Q: What surface of the target does the binder cover?

A: The target is a DUF1244 domain-containing protein from Erythrobacteraceae, and the binder, a nanobody, lies across several of its helices and adjoining loops. The structures and binding effects described here are computed, not observed.

Q: These are the starting sequences, numbered sequentially along each chain rather than by an antibody scheme.

Target: MSDTQDPLDMLPDDVAADAFRRLVRHLQHRHDAQNIDLMGLSGFCRNCLADWIRDAGYDGSKDQARELIHGMPMDEWKATRQTEATPEQLDRMKASVAKNA

Binder: QVQLVESGGGSVQAGGSLRLSCAASGYTLSDYSVGWFRQAPGKEREGVAALNDDLGYTYYADSVKGRFTVSLDNAKNTVYLQMNSLKPEDTALYYCAAMTGSYGEPLRVEDYAYWGQGTQVTVSA

In the first round, does glycine in place of the binder's Asp54, with asparagine in place of Gly56, sacrifice predicted binding strength?

A: Both sit in CDR2. Asp54 forms salt bridges with the target's Lys62, Arg66 and Lys78, while Gly56 bonds backbone to backbone with target Ala85. No, predicted strength improves, making this the incumbent, the best design so far. Gly54 retains a backbone bond to target Asn47, and the binder's Asp31 gains a salt bridge with Lys62. Asn56 keeps the Ala85 bond, lies along target Gln82, Thr83 and Glu84, and hydrogen-bonds to Thr83's backbone. That added grip may outweigh the lost salt bridges.

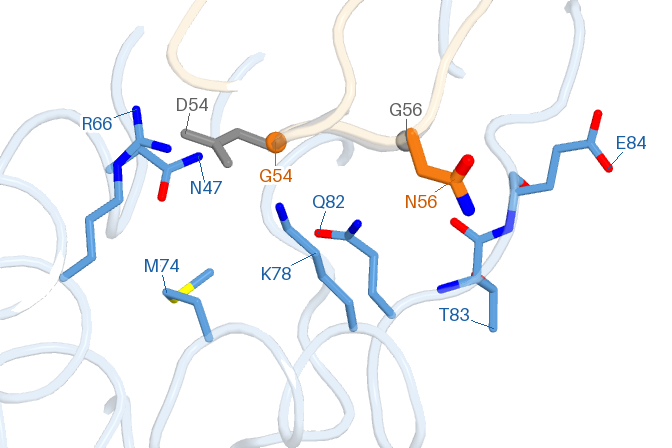
Glycine in place of Asp54 and asparagine in place of Gly56, with old side chains gray, new ones orange, and target residues, including Arg66, Lys78 and Thr83, blue. Here and below, any dashes link polar atoms that lie close in one sampled model; a bond that most other predictions lack is treated as absent in the text.

Q: Claim: alanine in place of Gly54, glutamate in place of Tyr59 and asparagine in place of Ser102 make a better predicted binder. Agree or disagree?

A: Gly54 bonds to the target's Asn47, Tyr59 to its Lys94, and Ser102, in CDR3, to its Asp51. Agree, it is predicted to bind better, and all three carry forward. Ala54 keeps its backbone bond, Asn102 only grazes the target here, and Glu59 forms a salt bridge with Lys94. That charge pairing may help, though no replacement is tested alone.

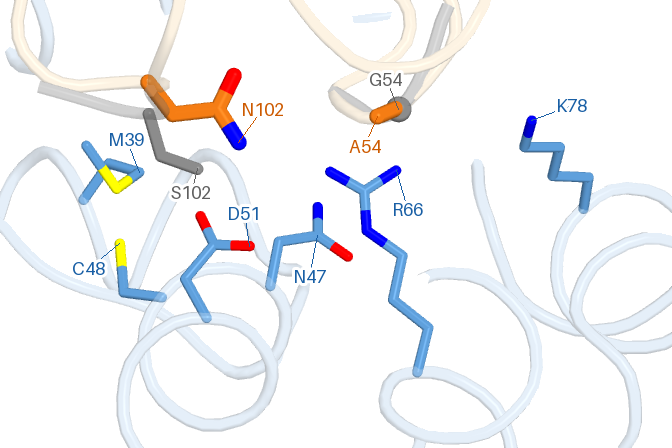
Alanine in place of Gly54 and asparagine in place of Ser102, near target Asn47 and Asp51.

Q: How does glycine in place of Asp31, with alanine in place of Thr58, compare with the incumbent?

A: Asp31, in CDR1, pairs with target Lys62 and Arg66 but sits near the like-charged Asp63; Thr58 brushes target Leu90. The variant closely matches the incumbent in predicted affinity and is not kept. Gly31 retains a backbone bond to Arg66, and the binder's Thr28 and Ser30 gain backbone bonds to Lys62, perhaps offsetting the lost salt bridges.

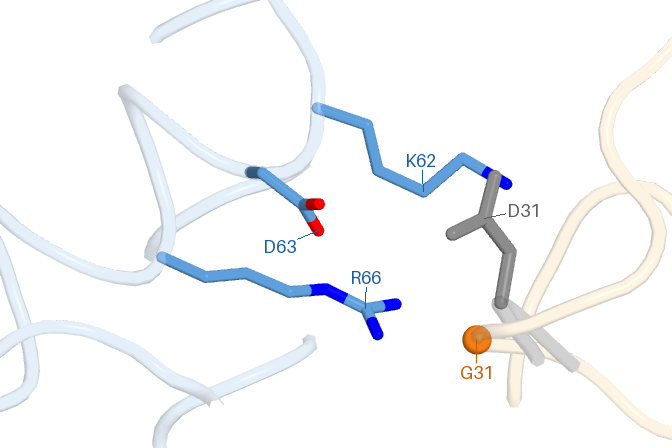
Glycine in place of Asp31, with target Lys62, Asp63 and Arg66.

Q: Suppose histidine is introduced in place of Asp31. What happens?

A: This removes the same mix of attraction and repulsion. Little change is predicted, so the incumbent stays. His31 rests against target Lys62 and Arg66 and hydrogen-bonds to Asp63, apparently an even trade.

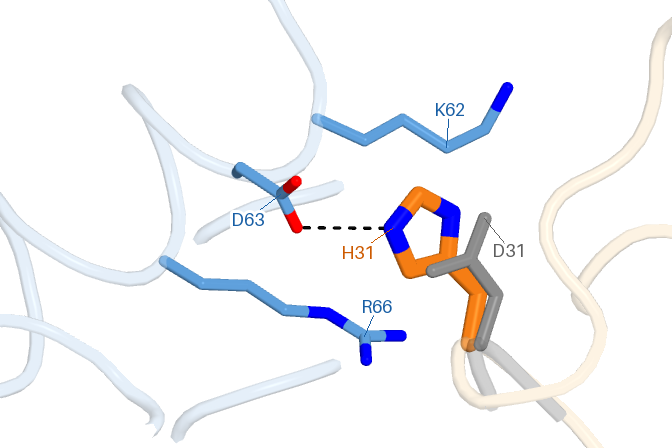
Histidine in place of Asp31, beside target Lys62, Asp63 and Arg66.

Q: Is asparagine in place of Asp53 expected to make a weaker binder?

A: Asp53, in CDR2, has a salt bridge with target Lys78 and a backbone bond to Gln82. No, computed binding is about the same, and Asp53 stays. The similarly sized amide hydrogen-bonds to Lys78 and keeps the Gln82 bond, suggesting the charge is dispensable.

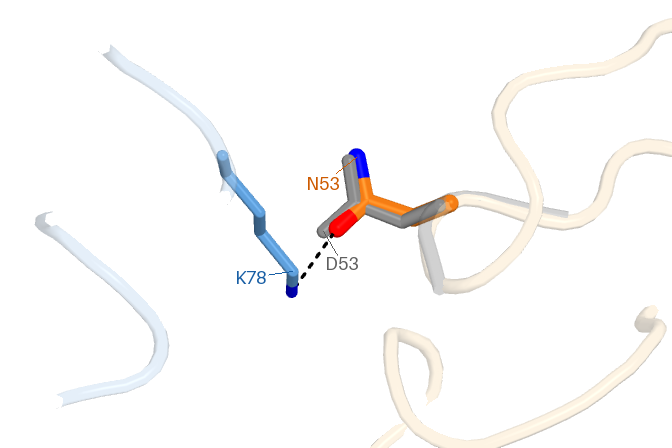
Asparagine in place of Asp53, with target Lys78.

Q: Does isoleucine in place of Leu55, with glycine in place of Tyr103, sacrifice modelled strength?

A: Leu55 nestles against target Asn35, Ile36 and Met39; Tyr103 touches target Cys48 and hydrogen-bonds to Trp52. No, predicted strength is preserved, but neither is adopted. Ile55 still meets Asn35 and Ile36, and Gly103 finds a backbone bond to target Asn100, which may compensate for the missing ring.

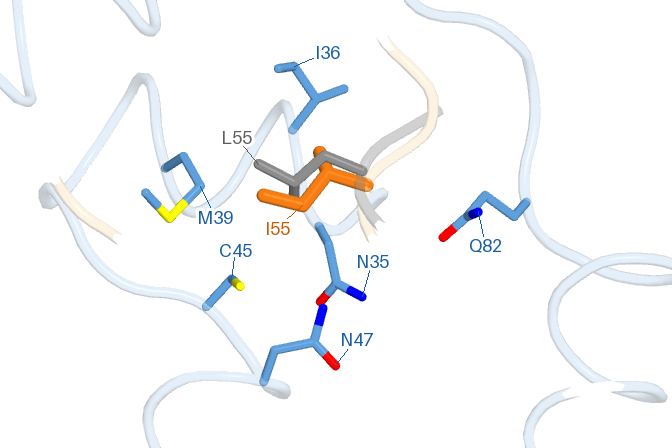
Isoleucine in place of Leu55, near target Asn35, Ile36 and Met39.

Q: Claim: alanine in place of Ser33 beats the incumbent. Agree or disagree?

A: Ser33, in CDR1, has no stable contact with the target. Agree, the prediction is better, and this becomes the incumbent. Ala33 makes no stable contact either, so the contacts leave the gain unexplained.

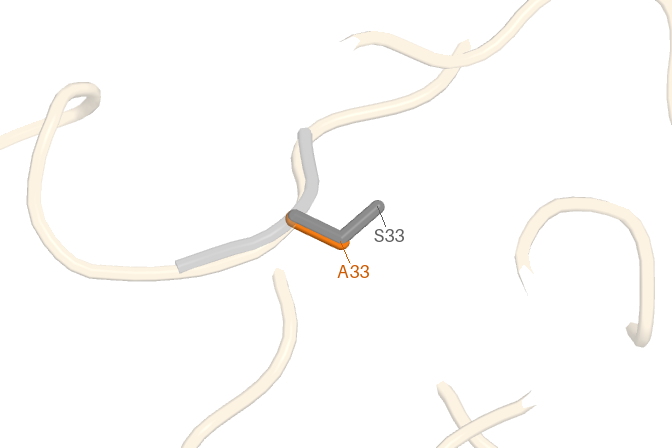
Alanine in place of Ser33, with no target residue close enough to draw.

Q: How does valine in place of Asp31, with serine in place of Tyr103, compare?

A: Asp31 engages the target's Lys62 and Arg66, and Tyr103 its Cys48 and Trp52. The variant falls far short in predicted affinity and is dropped. Both new residues merely skim the target, and the binder's Tyr32 loses its hydrogen bond to Lys62. Each position tolerates glycine in earlier rounds, so the trouble may be losing these contacts with nothing to compensate.

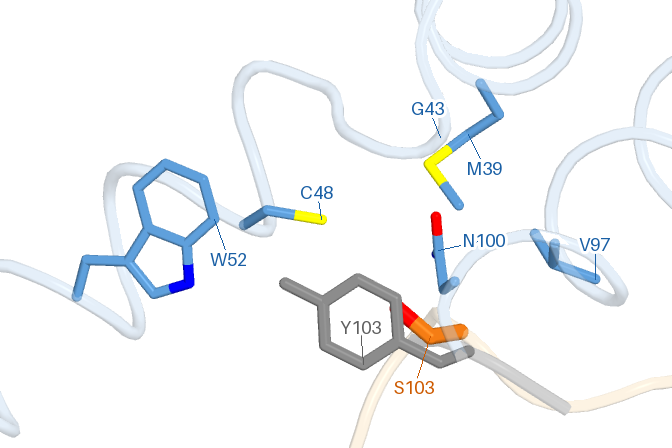
Serine in place of Tyr103, with target Cys48, Trp52 and Asn100.

Q: Suppose arginine goes in place of Gly104?

A: Gly104, in CDR3, lightly touches target Val97. Binding is expected to weaken, so glycine stays. Arg104 only brushes target Met93 and Val97, which offer its charge no partner. The loop may also need glycine's flexibility.

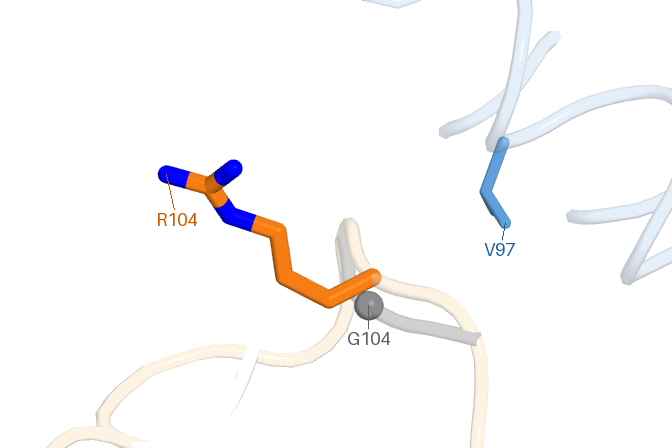
Arginine in place of Gly104, near target Val97.

Q: Is tyrosine in place of Asp53 expected to make a weaker binder?

A: Asp53 still holds target Lys78 and Gln82. Yes, weaker by prediction, and it is set aside. Tyr53 leans on Lys78 but loses both polar links, and the binder's Ala54 loses its bond to target Asn47. Since asparagine is tolerated, bulk seems a likelier cause than lost charge.

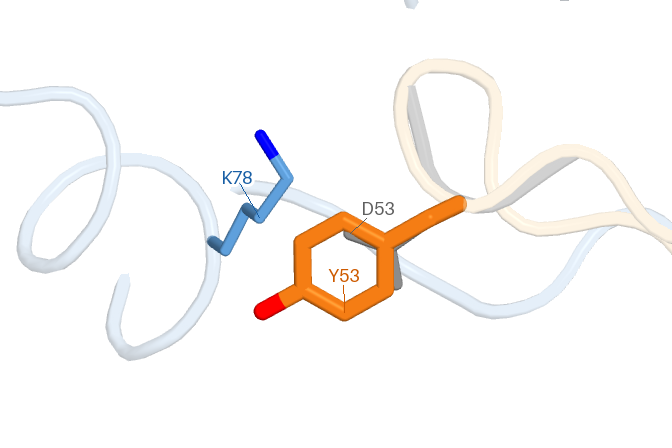
Tyrosine in place of Asp53, beside target Lys78.

Q: Does tryptophan in place of Asp31 sacrifice predicted strength?

A: Asp31 contacts target Lys62 and Arg66, close to Asp63. No, modelled strength holds, and the incumbent stands. Trp31 lies against Lys62, hydrogen-bonds to Asp63 and keeps the backbone bond to Arg66, so this site appears to have room.

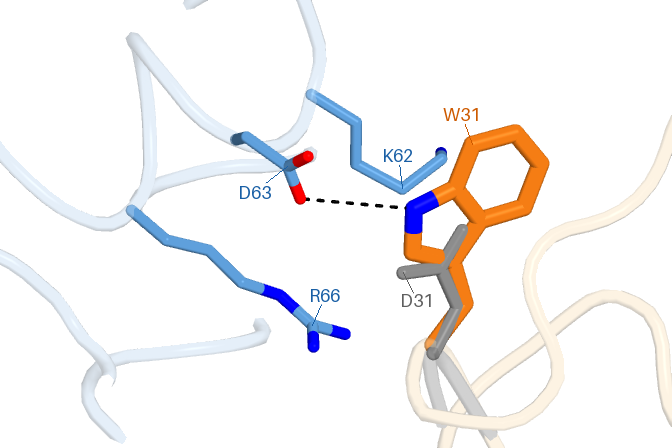
Tryptophan in place of Asp31, with target Lys62, Asp63 and Arg66.

Q: Claim: the variant with aspartate in place of Ala54 and glycine in place of Asn56 is predicted to bind better. Agree or disagree?

A: Ala54 bonds to target Asn47, and Asn56 follows the target loop from Gln82 to Ala85. Disagree; with these starting residues restored, the design is predicted to bind worse, and they are not kept. Asp54 regains salt bridges with target Arg66 and Lys78, but Gly56 keeps only the Ala85 bond, and the binder's Asp31 loses its backbone bond to Arg66. As in the first round, the loop contacts may be worth more than these charge pairs.

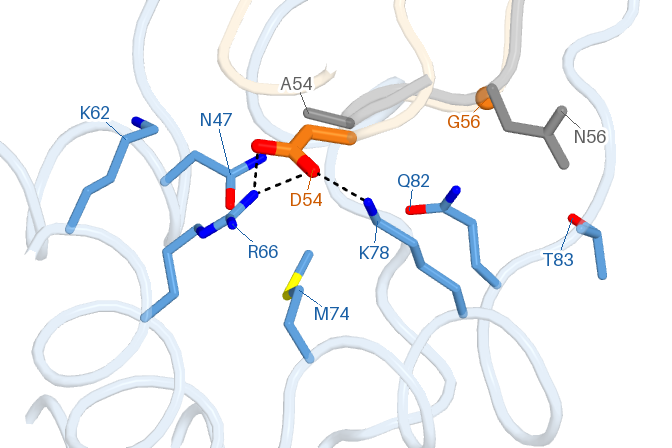
Aspartate in place of Ala54 and glycine in place of Asn56, with target Arg66, Lys78 and Thr83.

Q: How do asparagine in place of Asp31, aspartate in place of Asn56 and phenylalanine in place of Tyr103 compare, taken together?

A: The old residues bond to the target's Arg66, Thr83 and Trp52 respectively. Predicted affinity falls short of the incumbent, which remains. Asn31 loses the salt bridge, Phe103 lacks the hydroxyl to bond with Trp52, and Asp56 bonds to target Glu84's backbone instead of Thr83's. An acid beside Glu84 may be unfavorable, but the effects cannot be separated.

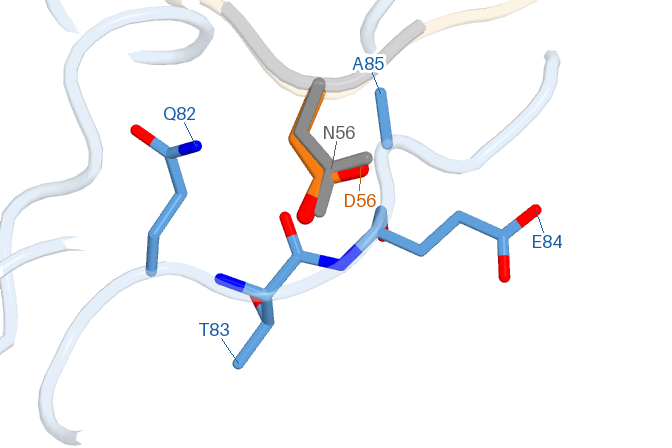
Aspartate in place of Asn56, along target Gln82, Thr83, Glu84 and Ala85.

Q: Suppose tryptophan goes in place of Tyr103 and phenylalanine in place of Gly104?

A: Tyr103 meets target Cys48 and Trp52, while Gly104 grazes Val97. Binding is predicted to weaken, and neither is kept. Trp103 spreads over target Phe44, Cys48, Trp52 and Asn100, while Phe104 gains nothing. The wider contact does not explain the decline; given the arginine result, losing Gly104 is a plausible cause.

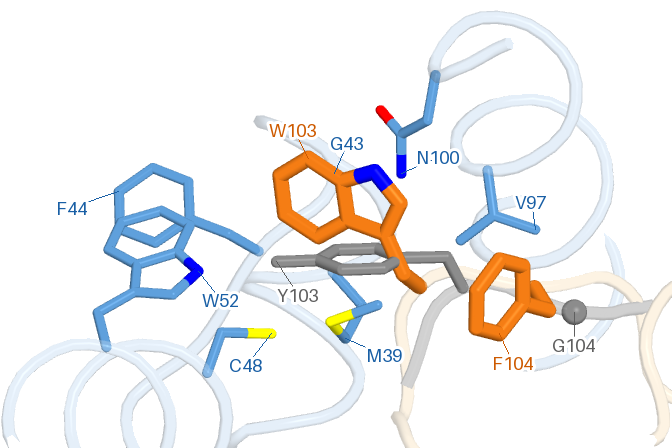
Tryptophan in place of Tyr103 and phenylalanine in place of Gly104, near target Phe44, Trp52 and Val97.

Q: Is tryptophan in place of Ser30 expected to make a weaker binder?

A: Ser30, in CDR1, just reaches target Arg66 and Lys78. Yes, computed binding is weaker, so serine stays. Trp30 makes the same faint contacts, which reveal no clear cause.

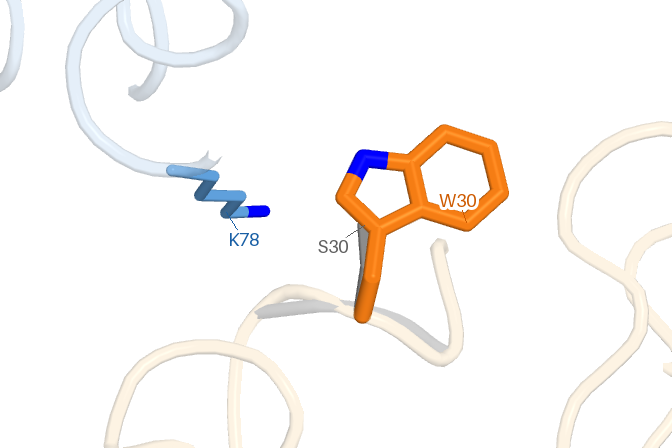
Tryptophan in place of Ser30, near target Lys78.

Q: Does methionine in place of Leu55, with valine in place of Tyr57, sacrifice computed strength?

A: Leu55 covers target Asn35, Ile36 and Met39, and Tyr57 covers Ile36, Leu90 and Met93. Yes, predicted strength is sacrificed, and the pair is discarded. Met55 keeps only Asn35, and Val57 scarcely reaches the target, probably leaving this hydrophobic patch poorly covered.

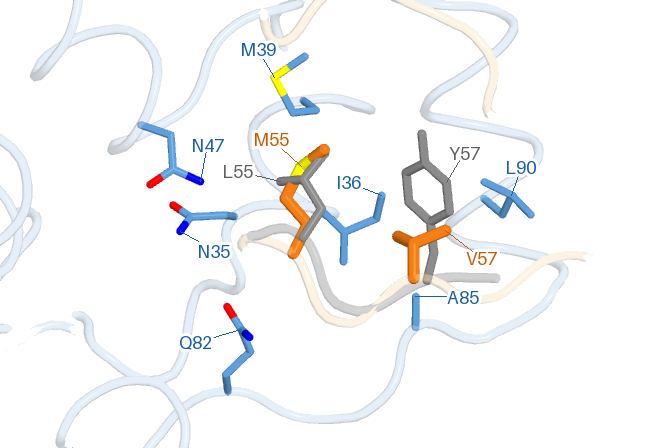
Methionine in place of Leu55 and valine in place of Tyr57, with target Ile36, Met39 and Leu90.

Q: Claim: asparagine in place of Leu55, methionine in place of Asn56 and glycine in place of Tyr103 make a better predicted binder. Agree or disagree?

A: Leu55 sits on that patch, Asn56 bonds to target Thr83, and Tyr103 to target Trp52. Disagree; it is predicted to bind far worse and is not kept. Asn55 leaves the patch to bond with target Asn47, Met56 loses the Thr83 bond, and Gly103 makes only glancing contact. The backbone bonds of the binder's Asp53 and Ala54 also shift or vanish. Since Gly103 is tolerated alongside Ile55, disruption of CDR2 seems the likelier cause.

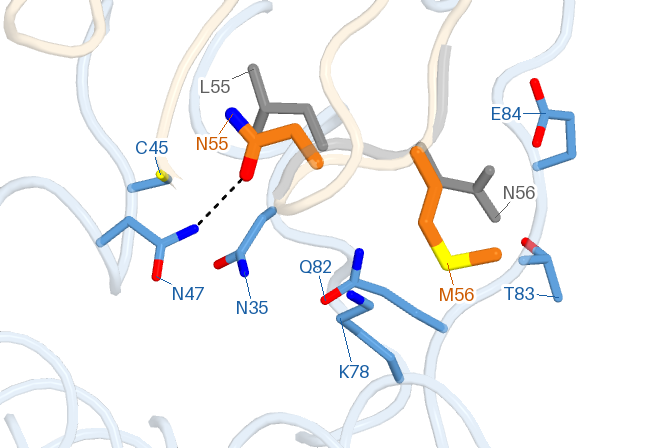
Asparagine in place of Leu55 and methionine in place of Asn56, with target Asn35, Asn47 and Thr83.

Q: Which design is best overall?

A: The incumbent from the seventh round, carrying Ala33, Ala54, Asn56, Glu59 and Asn102. It is predicted to bind far better than the start, with a confidently modelled interface in which Asn102 now hydrogen-bonds to target Asp51.

Final binder: QVQLVESGGGSVQAGGSLRLSCAASGYTLSDYAVGWFRQAPGKEREGVAALNDALNYTEYADSVKGRFTVSLDNAKNTVYLQMNSLKPEDTALYYCAAMTGNYGEPLRVEDYAYWGQGTQVTVSA

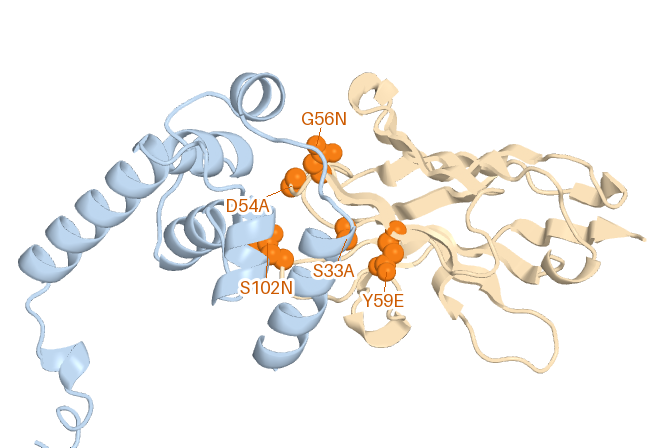
The final complex, with the target pale blue, the binder pale orange and side chains that differ from the start as orange spheres.

Q: What does this target want from a binder?

A: The predictions favor an interface built around CDR2: a small polar residue at binder position 53 for target Lys78, leucine or isoleucine at 55 and tyrosine at 57 over the hydrophobic patch, and asparagine at 56 along the Gln82 to Ala85 loop. Alanine at 54 and glutamate at 59, facing target Lys94, belong to the favored combination, though neither is tested alone.

Elsewhere in the binder, the predictions favor alanine at 33, with Tyr32 bonding to target Asp51 and Lys62, and Asn102 and Tyr103 against target Cys48. Position 31 accepts varied side chains, and the tolerated ones all keep the backbone bond to target Arg66. The things to avoid are bulky residues at 30, 53 and 104, and combinations that uncover the hydrophobic patch or give up the loop contacts, even in exchange for salt bridges.